# Design review: a nanobody against the Bacillota RNA-binding protein EIZ39_09855

Target, EIZ39_09855: MSYEKVKQATQLTIGMKQTLKAVEQGMVKEVFVAKDADPKVTGKIALLCKEKNIPVEIVDSMKQLGKACGIEVGAATAAILIHE

Starting nanobody (VHH): DVQLVESGGGLVQAGGSLRLSCAASGFTFSSYSIYWGRQAPGKGREWVSGISGSGSFIAYASSVKGRFTISRDNAKNTLYLQMNNLKPEDTALYYCVKAKRDIIFDEGYLSPNWYWGQGTQVTVSS

Predicted starting complex, target first:
């Protein structure tokens, strides 16, 4: 279950800017993208992840992704980090 | 038990500088992002800045960018905020904040349900 991976992760990025930075630095294990997020922004990260062979999972909504991350707001994207 | 103890606040004239410290204990400090938040009188809590465990991810609220510098010393379990060119609108109770899990934000989110210190008062006079 995709949300369970996010709930159990020890370290996350949340938001497109920090997630893109972490992907570029090779620090990301897996990326999650909400289905209802702005595709102009999420498409950019999906393309970079494909180039770097990082798994990307599409999840139901920003609200559910935010809840899985343990926050009270929606999240367009989140990444599970390998470890800093 | 997570403990966050802020210090370094005070009364300062506009244009002045202060350096805030936050002493952390009860968790592996170097493994977590830590934040500065603030609350002005009669207003809600505001995210100010955040720094990742290693210091590789740093972010600032637009209202303080270029004036405030966040840093950490993992050997001393201490978070810092260097505040330069202070303005009266920077007057607030400043908090050290830790999430329940290691989260790195680019949007300045702070949950009231996270760990917050007691705060240190910064007052900037004209």

The site centred on a target strand, Gln11 to Ile14. On one side lay the helix carrying Lys17, Gln18 and Lys21, with Met27 and the terminal Glu84 nearby; on the other lay the loop from Gly70 to Val73. The binder's CDR3 paired with the strand and reached the loop, while its CDR2 met the helix and Glu84.

All structures and binding effects here are computed, not measured, and may be mistaken. Numbering is sequential along each chain and follows no antibody scheme. Each round mutated the template, meaning the best design so far.

## CDR3 at the helix ends, CDR2 beside Glu84

Round 1 changed binder Arg101 to Gln. The arginine had hydrogen-bonded to the backbone of target Val6, Ala9 and Ala68 and rested against Lys7. The variant came out behind in the prediction, with no reliable binding pose. Glutamine, shorter and neutral, probably could not bridge those backbone groups.

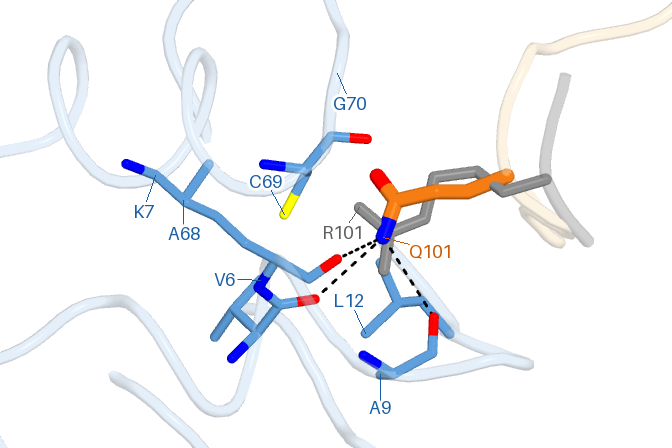
Arg101 to Gln, with the old side chain gray, the new one orange, and target residues including Val6, Ala9 and Ala68 blue. These views use one predicted model apiece and draw its polar contacts as dashes; the discussion ignores those that don't recur across predictions.

Round 2 took binder Gly53, which had no steady target contact, to Leu. Predicted affinity was essentially unchanged, and the template was kept. The leucine lay against target Gln11 and Glu84, while binder Lys65 came near the like-charged target Lys17. A hydrocarbon side chain may gain little from polar partners.

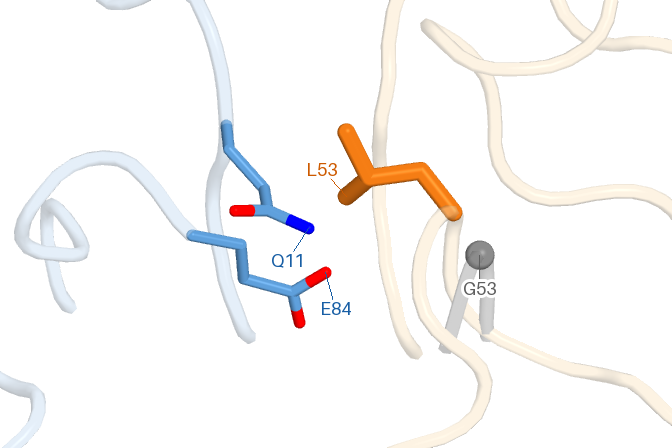
Gly53 to Leu, beside target Gln11 and Glu84.

## The strand and its flanks

Round 3 combined Asp102 to Lys with Ile104 to Gln. Binder Asp102 had hydrogen-bonded to target Gln11 and the Leu12 backbone, close to Glu84. Ile104 had paired with the backbone of target Leu12 and Ile14 and touched Thr13 and Gln18. The mutations were expected to reduce affinity, and the binder could not be placed with confidence. Either might have disturbed the strand pairing.

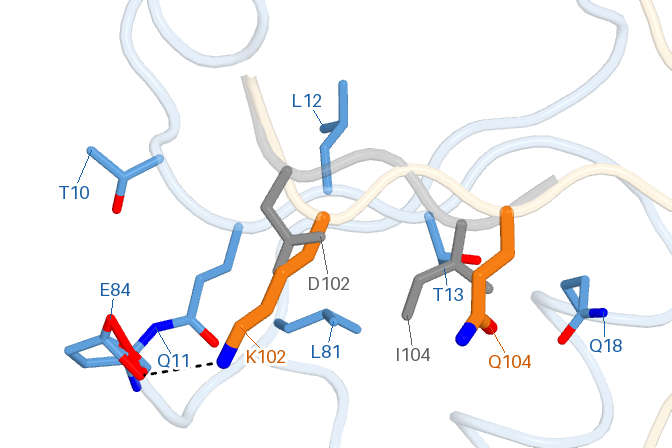
Asp102 to Lys and Ile104 to Gln, near target Gln11, Thr13 and Glu84.

In round 4, binder Ile103 went to Val and Asp106 to Gln. Ile103 had touched target Ile14; Asp106 had hydrogen-bonded to the backbone of target Met16 and Lys17. The pair fell behind in the prediction and gave no dependable pose. Reduced packing or the loss of an acid at the helix start could have contributed.

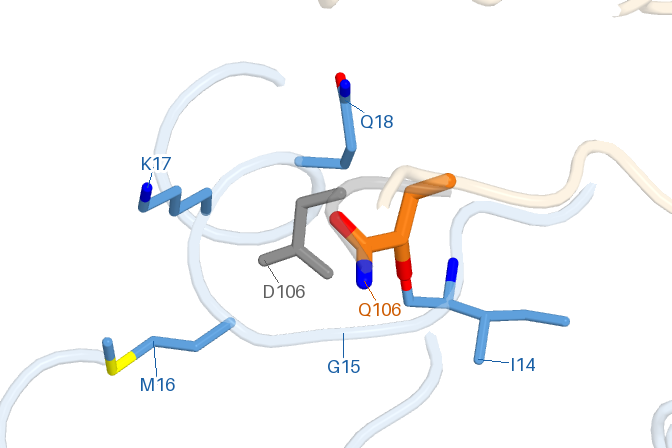
Asp106 to Gln, with target Ile14 through Gln18.

Round 5 changed the binder's noncontacting Gly53 to Pro, and Asp106, at the start of the target helix, to Ile. The prediction was about level, so neither was retained. Ile106 met target Ile14 and Ile71, and binder Phe105 paired with the strand as Asp102 let go. This apparent shift in register may have compensated for losing the aspartate.

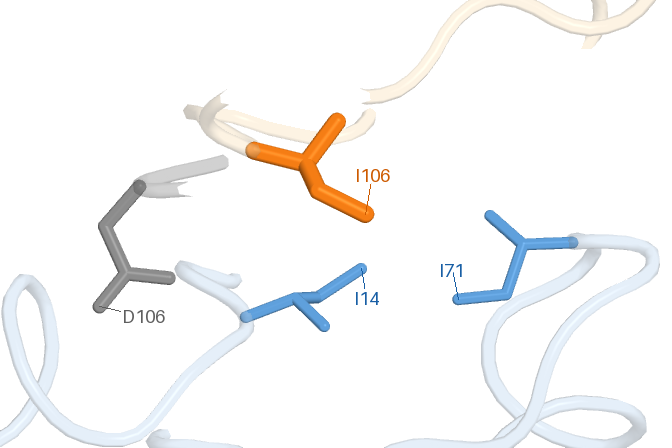
Asp106 to Ile near target Ile14 and Ile71, with the old binder laid onto the new pose.

Round 6 made three binder mutations: Ser31 to Thr, Phe57 to Tyr and Ile104 to Pro. Ser31 had no steady partner, Phe57 had covered target Lys21, Ala22 and Met27, and Ile104 had paired with the strand. Predicted affinity dropped, and the pose was uncertain. Proline lacks the backbone NH used in strand pairing, making it a plausible but unproven cause.

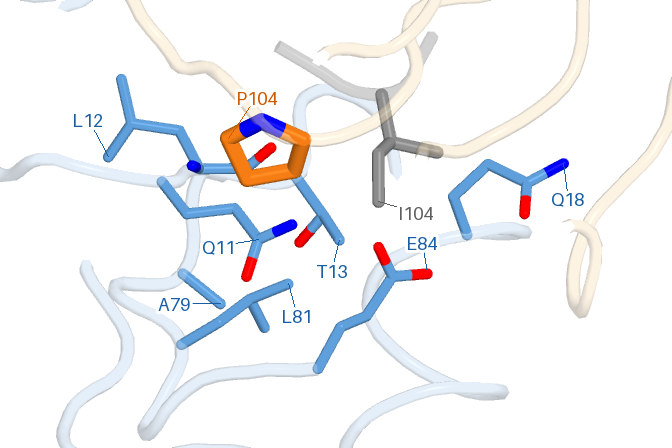
Ile104 to Pro near target Leu12, Thr13 and Gln18, with the variant laid onto the earlier pose.

Round 7 changed binder Arg101, the link to the backbone of target Val6, Ala9 and Ala68, to Thr. This was expected to reduce affinity. No trustworthy pose emerged, suggesting, as with glutamine, that polarity could not replace arginine's reach and charge.

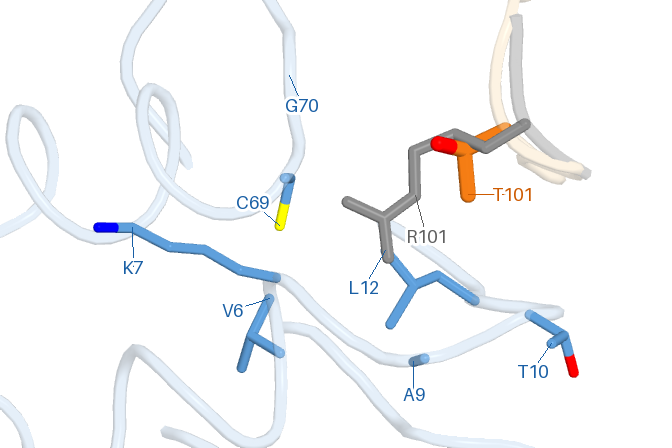
Arg101 to Thr, near target Val6, Lys7 and Ala9.

Round 8 combined Arg101 to Leu, Ile104 to Thr and Asp106 to Lys. All three original binder residues had hydrogen-bonded to the target backbone. The variant came out behind in the prediction, without a settled pose. Losing the arginine may have been enough, given the single mutations there.

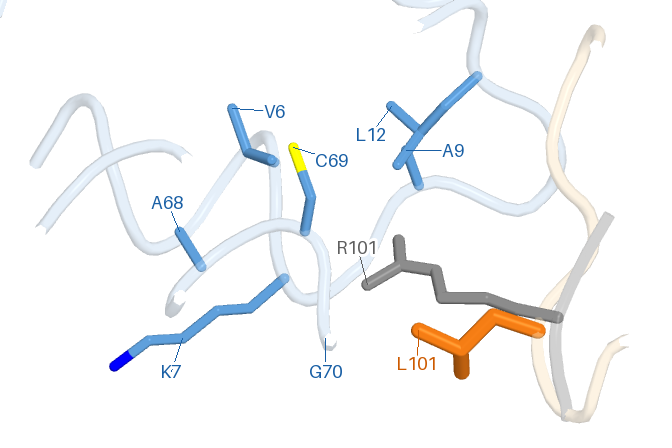
Arg101 to Leu near target Val6, Ala9 and Ala68, with the variant laid onto the earlier pose.

Round 9 changed binder Ile104 to Tyr and Phe105 to Leu. The isoleucine had touched target Thr13 and Gln18, the phenylalanine Ile14 and Ile71. Weaker binding was predicted, and no clear pose formed. Tyrosine may have crowded the strand, or leucine may have covered the hydrophobic patch less well.

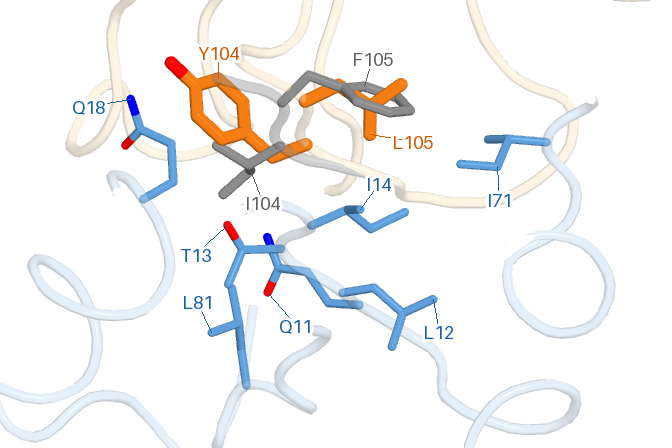
Ile104 to Tyr and Phe105 to Leu, with target Thr13, Ile14, Gln18 and Ile71.

## CDR2 on the helix, CDR3 across strand and loop

Round 10 brought together binder Phe57 to Asp, Asp102 to Asn and Ser111 to Asn. The old residues had met, respectively, the target's Met27 patch, Gln11 and Leu12, and Glu72. The combination trailed the template in the prediction and could not be positioned reliably. Putting a charge on the largely nonpolar patch was one possible cause.

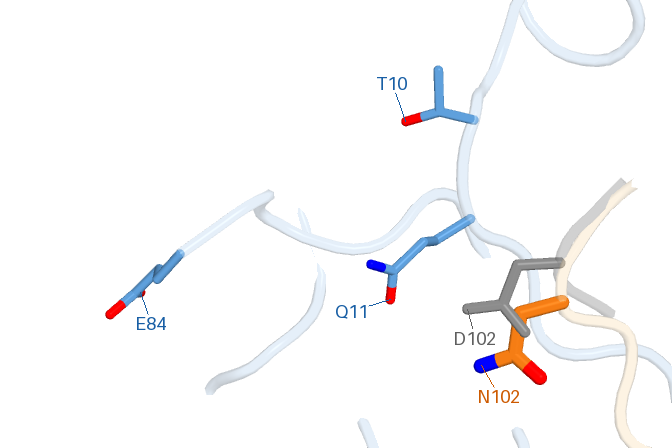
Asp102 to Asn, with target Thr10, Gln11 and Glu84.

Round 11 changed binder Phe57 to Ile, Ile103 to Thr and Asp106 to Glu. Their target partners had included Met27, Ile14 and Lys17, respectively. The set was expected to reduce affinity and left the pose unresolved. Poorer hydrophobic packing seemed plausible, though no mutation was isolated.

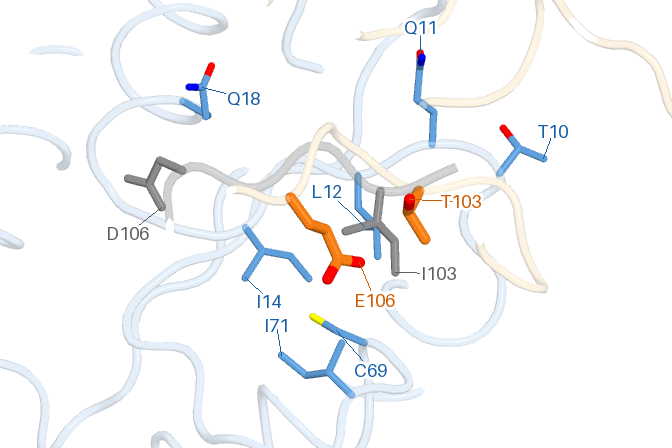
Asp106 to Glu and Ile103 to Thr near target Leu12, Ile14 and Gln18, with the variant laid onto the earlier pose.

Round 12 paired binder Ser56 to Tyr with Asp102 to Asn. Ser56 had hydrogen-bonded to target Lys21 and Glu84, and Asp102 had bound the strand near that same glutamate. The variant came out far ahead in the prediction and became the template.

Tyr56 lay across target Lys21, Gln25 and Met27 and hydrogen-bonded to Gln25. Asn102 kept the backbone pairing with target Leu12 and still touched Gln11, without the former hydrogen bond. Broader packing and relief of charge repulsion could both have helped, but their shares could not be separated.

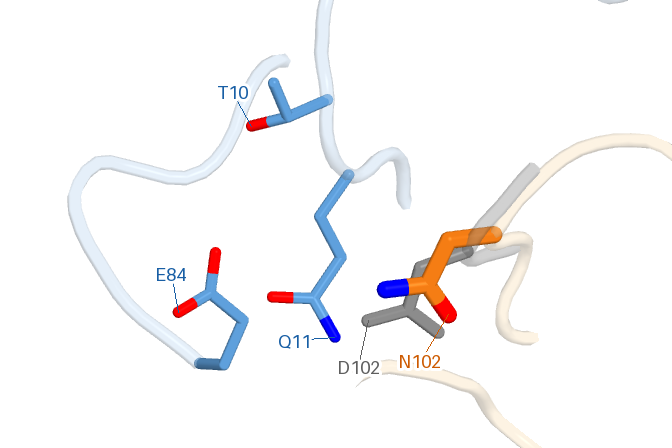
Asp102 to Asn, beside target Gln11 and Glu84.

Round 13 changed binder Ser111, a hydrogen-bond partner of target Glu72, to Asn. Expected affinity hardly moved, and serine stayed. Asparagine preserved the bond, which probably explained the tolerance. Elsewhere, binder Tyr109 lost a hydrogen bond to target Glu72, and Phe105 gained a backbone one to target Gln18.

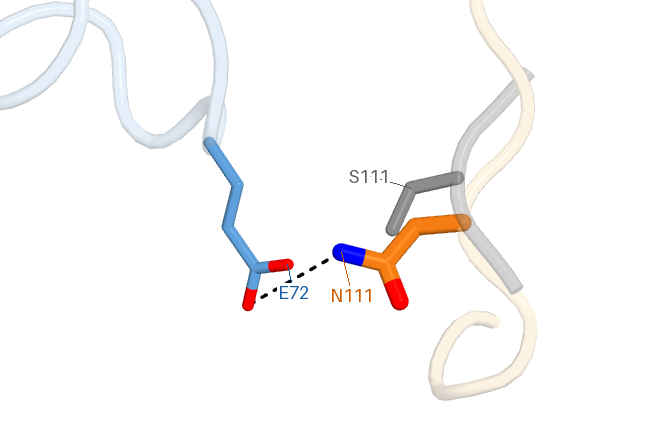
Ser111 to Asn, beside target Glu72.

Round 14 changed binder Ile103, which had rested on target Ile14, to Leu. This was expected to enhance affinity greatly and was carried forward. Leu103 reached target Leu12 as well as Ile14. Binder Phe57 and Phe105 gained contact with target Gln18, and Ile104 with target Gln11. Moving the side-chain branch outward probably seated CDR3 better on this hydrophobic surface.

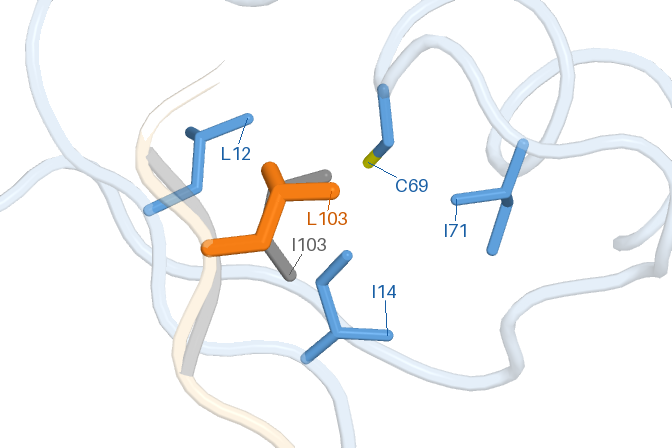
Ile103 to Leu, among target Leu12, Ile14, Cys69 and Ile71.

## Around Glu84 and Gln18

Round 15 took binder Gly53, which only grazed target Glu84, to Lys. The prediction showed little difference, leaving the template unchanged. Lys53 leaned on Glu84 and made a backbone hydrogen bond to it, but contacts with a potentially mobile chain end may be worth little.

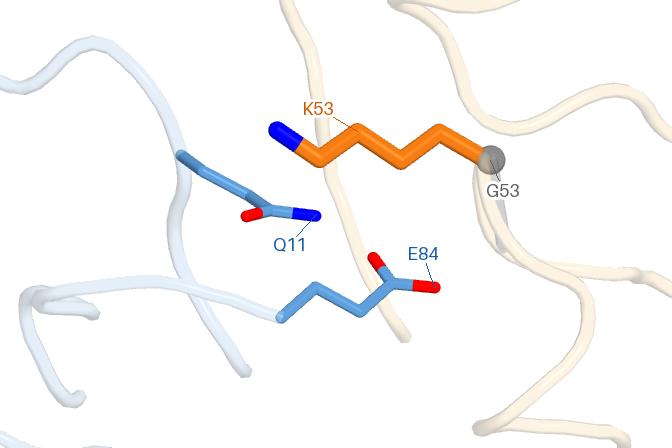
Gly53 to Lys, with target Gln11 and Glu84.

Round 16 combined binder Gly53 to Lys, Lys100 to Pro and Asp106 to Phe. Gly53 had brushed target Glu84, Lys100 had no steady contact, and Asp106 had hydrogen-bonded to the backbone of target Ile14 and Met16 through Gln18. The variant came out ahead in the prediction, and all three mutations entered the template.

Lys53 again met target Glu84, Pro100 made no steady contact, and Phe106 rested on target Gln18. Binder Tyr56, Arg101 and Phe105 gained contacts with target Glu84, Lys7 and Val73, respectively, although Phe105 lost its bond to Gln18. Since Lys53 alone had been neutral, loop stiffening by proline, packing by phenylalanine or a joint effect seemed likelier explanations.

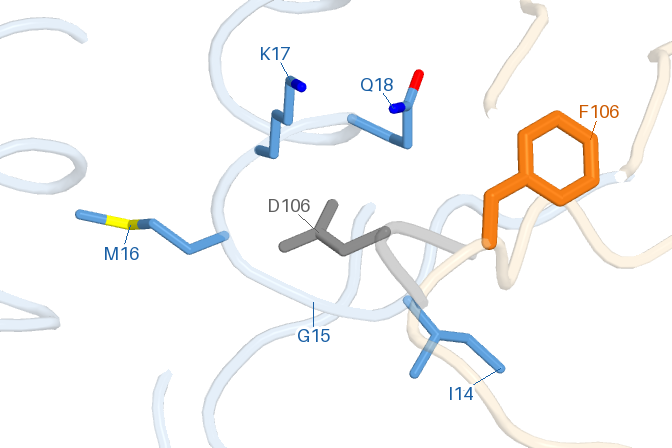
Asp106 to Phe, with target Ile14 through Gln18.

Round 17 changed binder Ser52 to Asp, Tyr56 to Lys and Phe106 to Ala. The serine had hydrogen-bonded to target Glu84, the tyrosine had covered Lys21, Gln25 and Met27, and the phenylalanine had touched Gln18. A large loss of affinity was predicted, with no credible pose. Like charges near target Glu84 and Lys21 may have compounded the loss of aromatic packing.

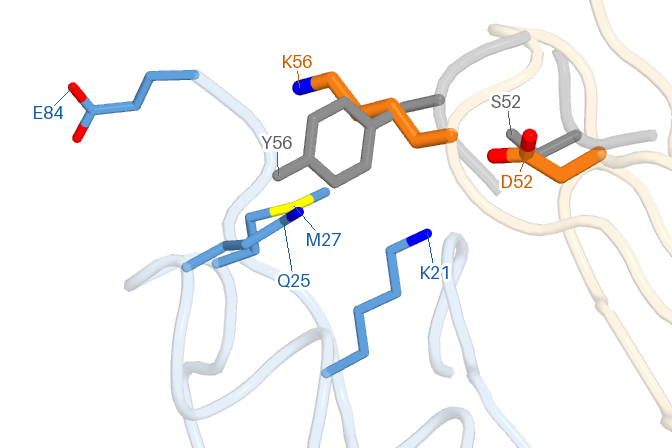
Tyr56 to Lys and Ser52 to Asp, with target Lys21, Gln25, Met27 and Glu84.

Round 18 changed binder Tyr56 to Ser, Phe105 to Pro and Phe106 to Gly. These rings had covered the target's Lys21 and Met27 patch, its Ile14, Ile71 and Val73 patch, and Gln18, respectively. The design came out far behind in the prediction. Ser56 had no steady contact, Pro105 made a backbone hydrogen bond to target Gln18, and Gly106 scarcely reached that residue. New contacts from binder Asn102 and Ile104 apparently could not offset the lost aromatic surface.

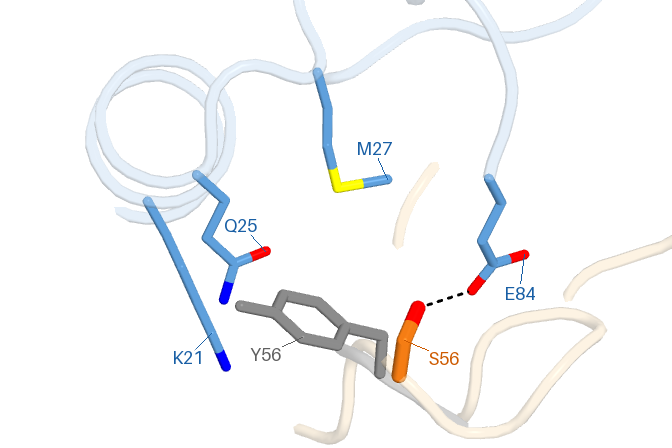
Tyr56 to Ser, with target Lys21, Gln25, Met27 and Glu84.

## The whole interface

The best design came from round 16 and stood far ahead of the start in the prediction, with a confidently modelled interface. It carried Gly53 to Lys, Ser56 to Tyr, Lys100 to Pro, Asp102 to Asn, Ile103 to Leu and Asp106 to Phe.

Final nanobody: DVQLVESGGGLVQAGGSLRLSCAASGFTFSSYSIYWGRQAPGKGREWVSGISKSGYFIAYASSVKGRFTISRDNAKNTLYLQMNNLKPEDTALYYCVKAPRNLIFFEGYLSPNWYWGQGTQVTVSS

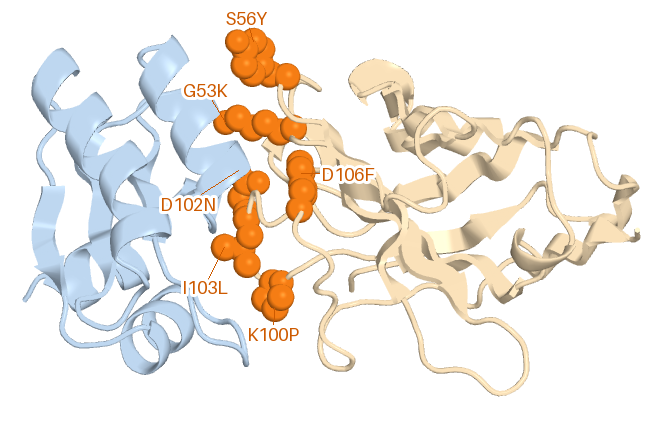
The final complex, with the target pale blue, the binder pale orange and side chains that differ from the start as orange spheres.

The predictions favored a CDR3 that paired with the target strand through binder positions 102 and 104. The clearest side-chain preferences were Arg101, reaching the target backbone around Val6 and Ala68, and Leu103, covering target Leu12 and Ile14. Combined mutations gave less direct support for a neutral Asn102, an aliphatic Ile104, and aromatics at 56 and 57 against the target helix and at 105 against target Ile14 and Ile71. Pro100 and Phe106 were favored only as part of a set. Polar binder residues, including Ser52, Ser54, Ser111 and Asn113, supplied hydrogen bonds to target Glu84 and Glu72, while position 53 tolerated varied side chains.

The predictions disfavored shorter, neutral residues at 101. They also went against combinations that put proline in the pairing segment, stripped the aromatic contacts, or placed like charges beside target Glu84 and Lys21.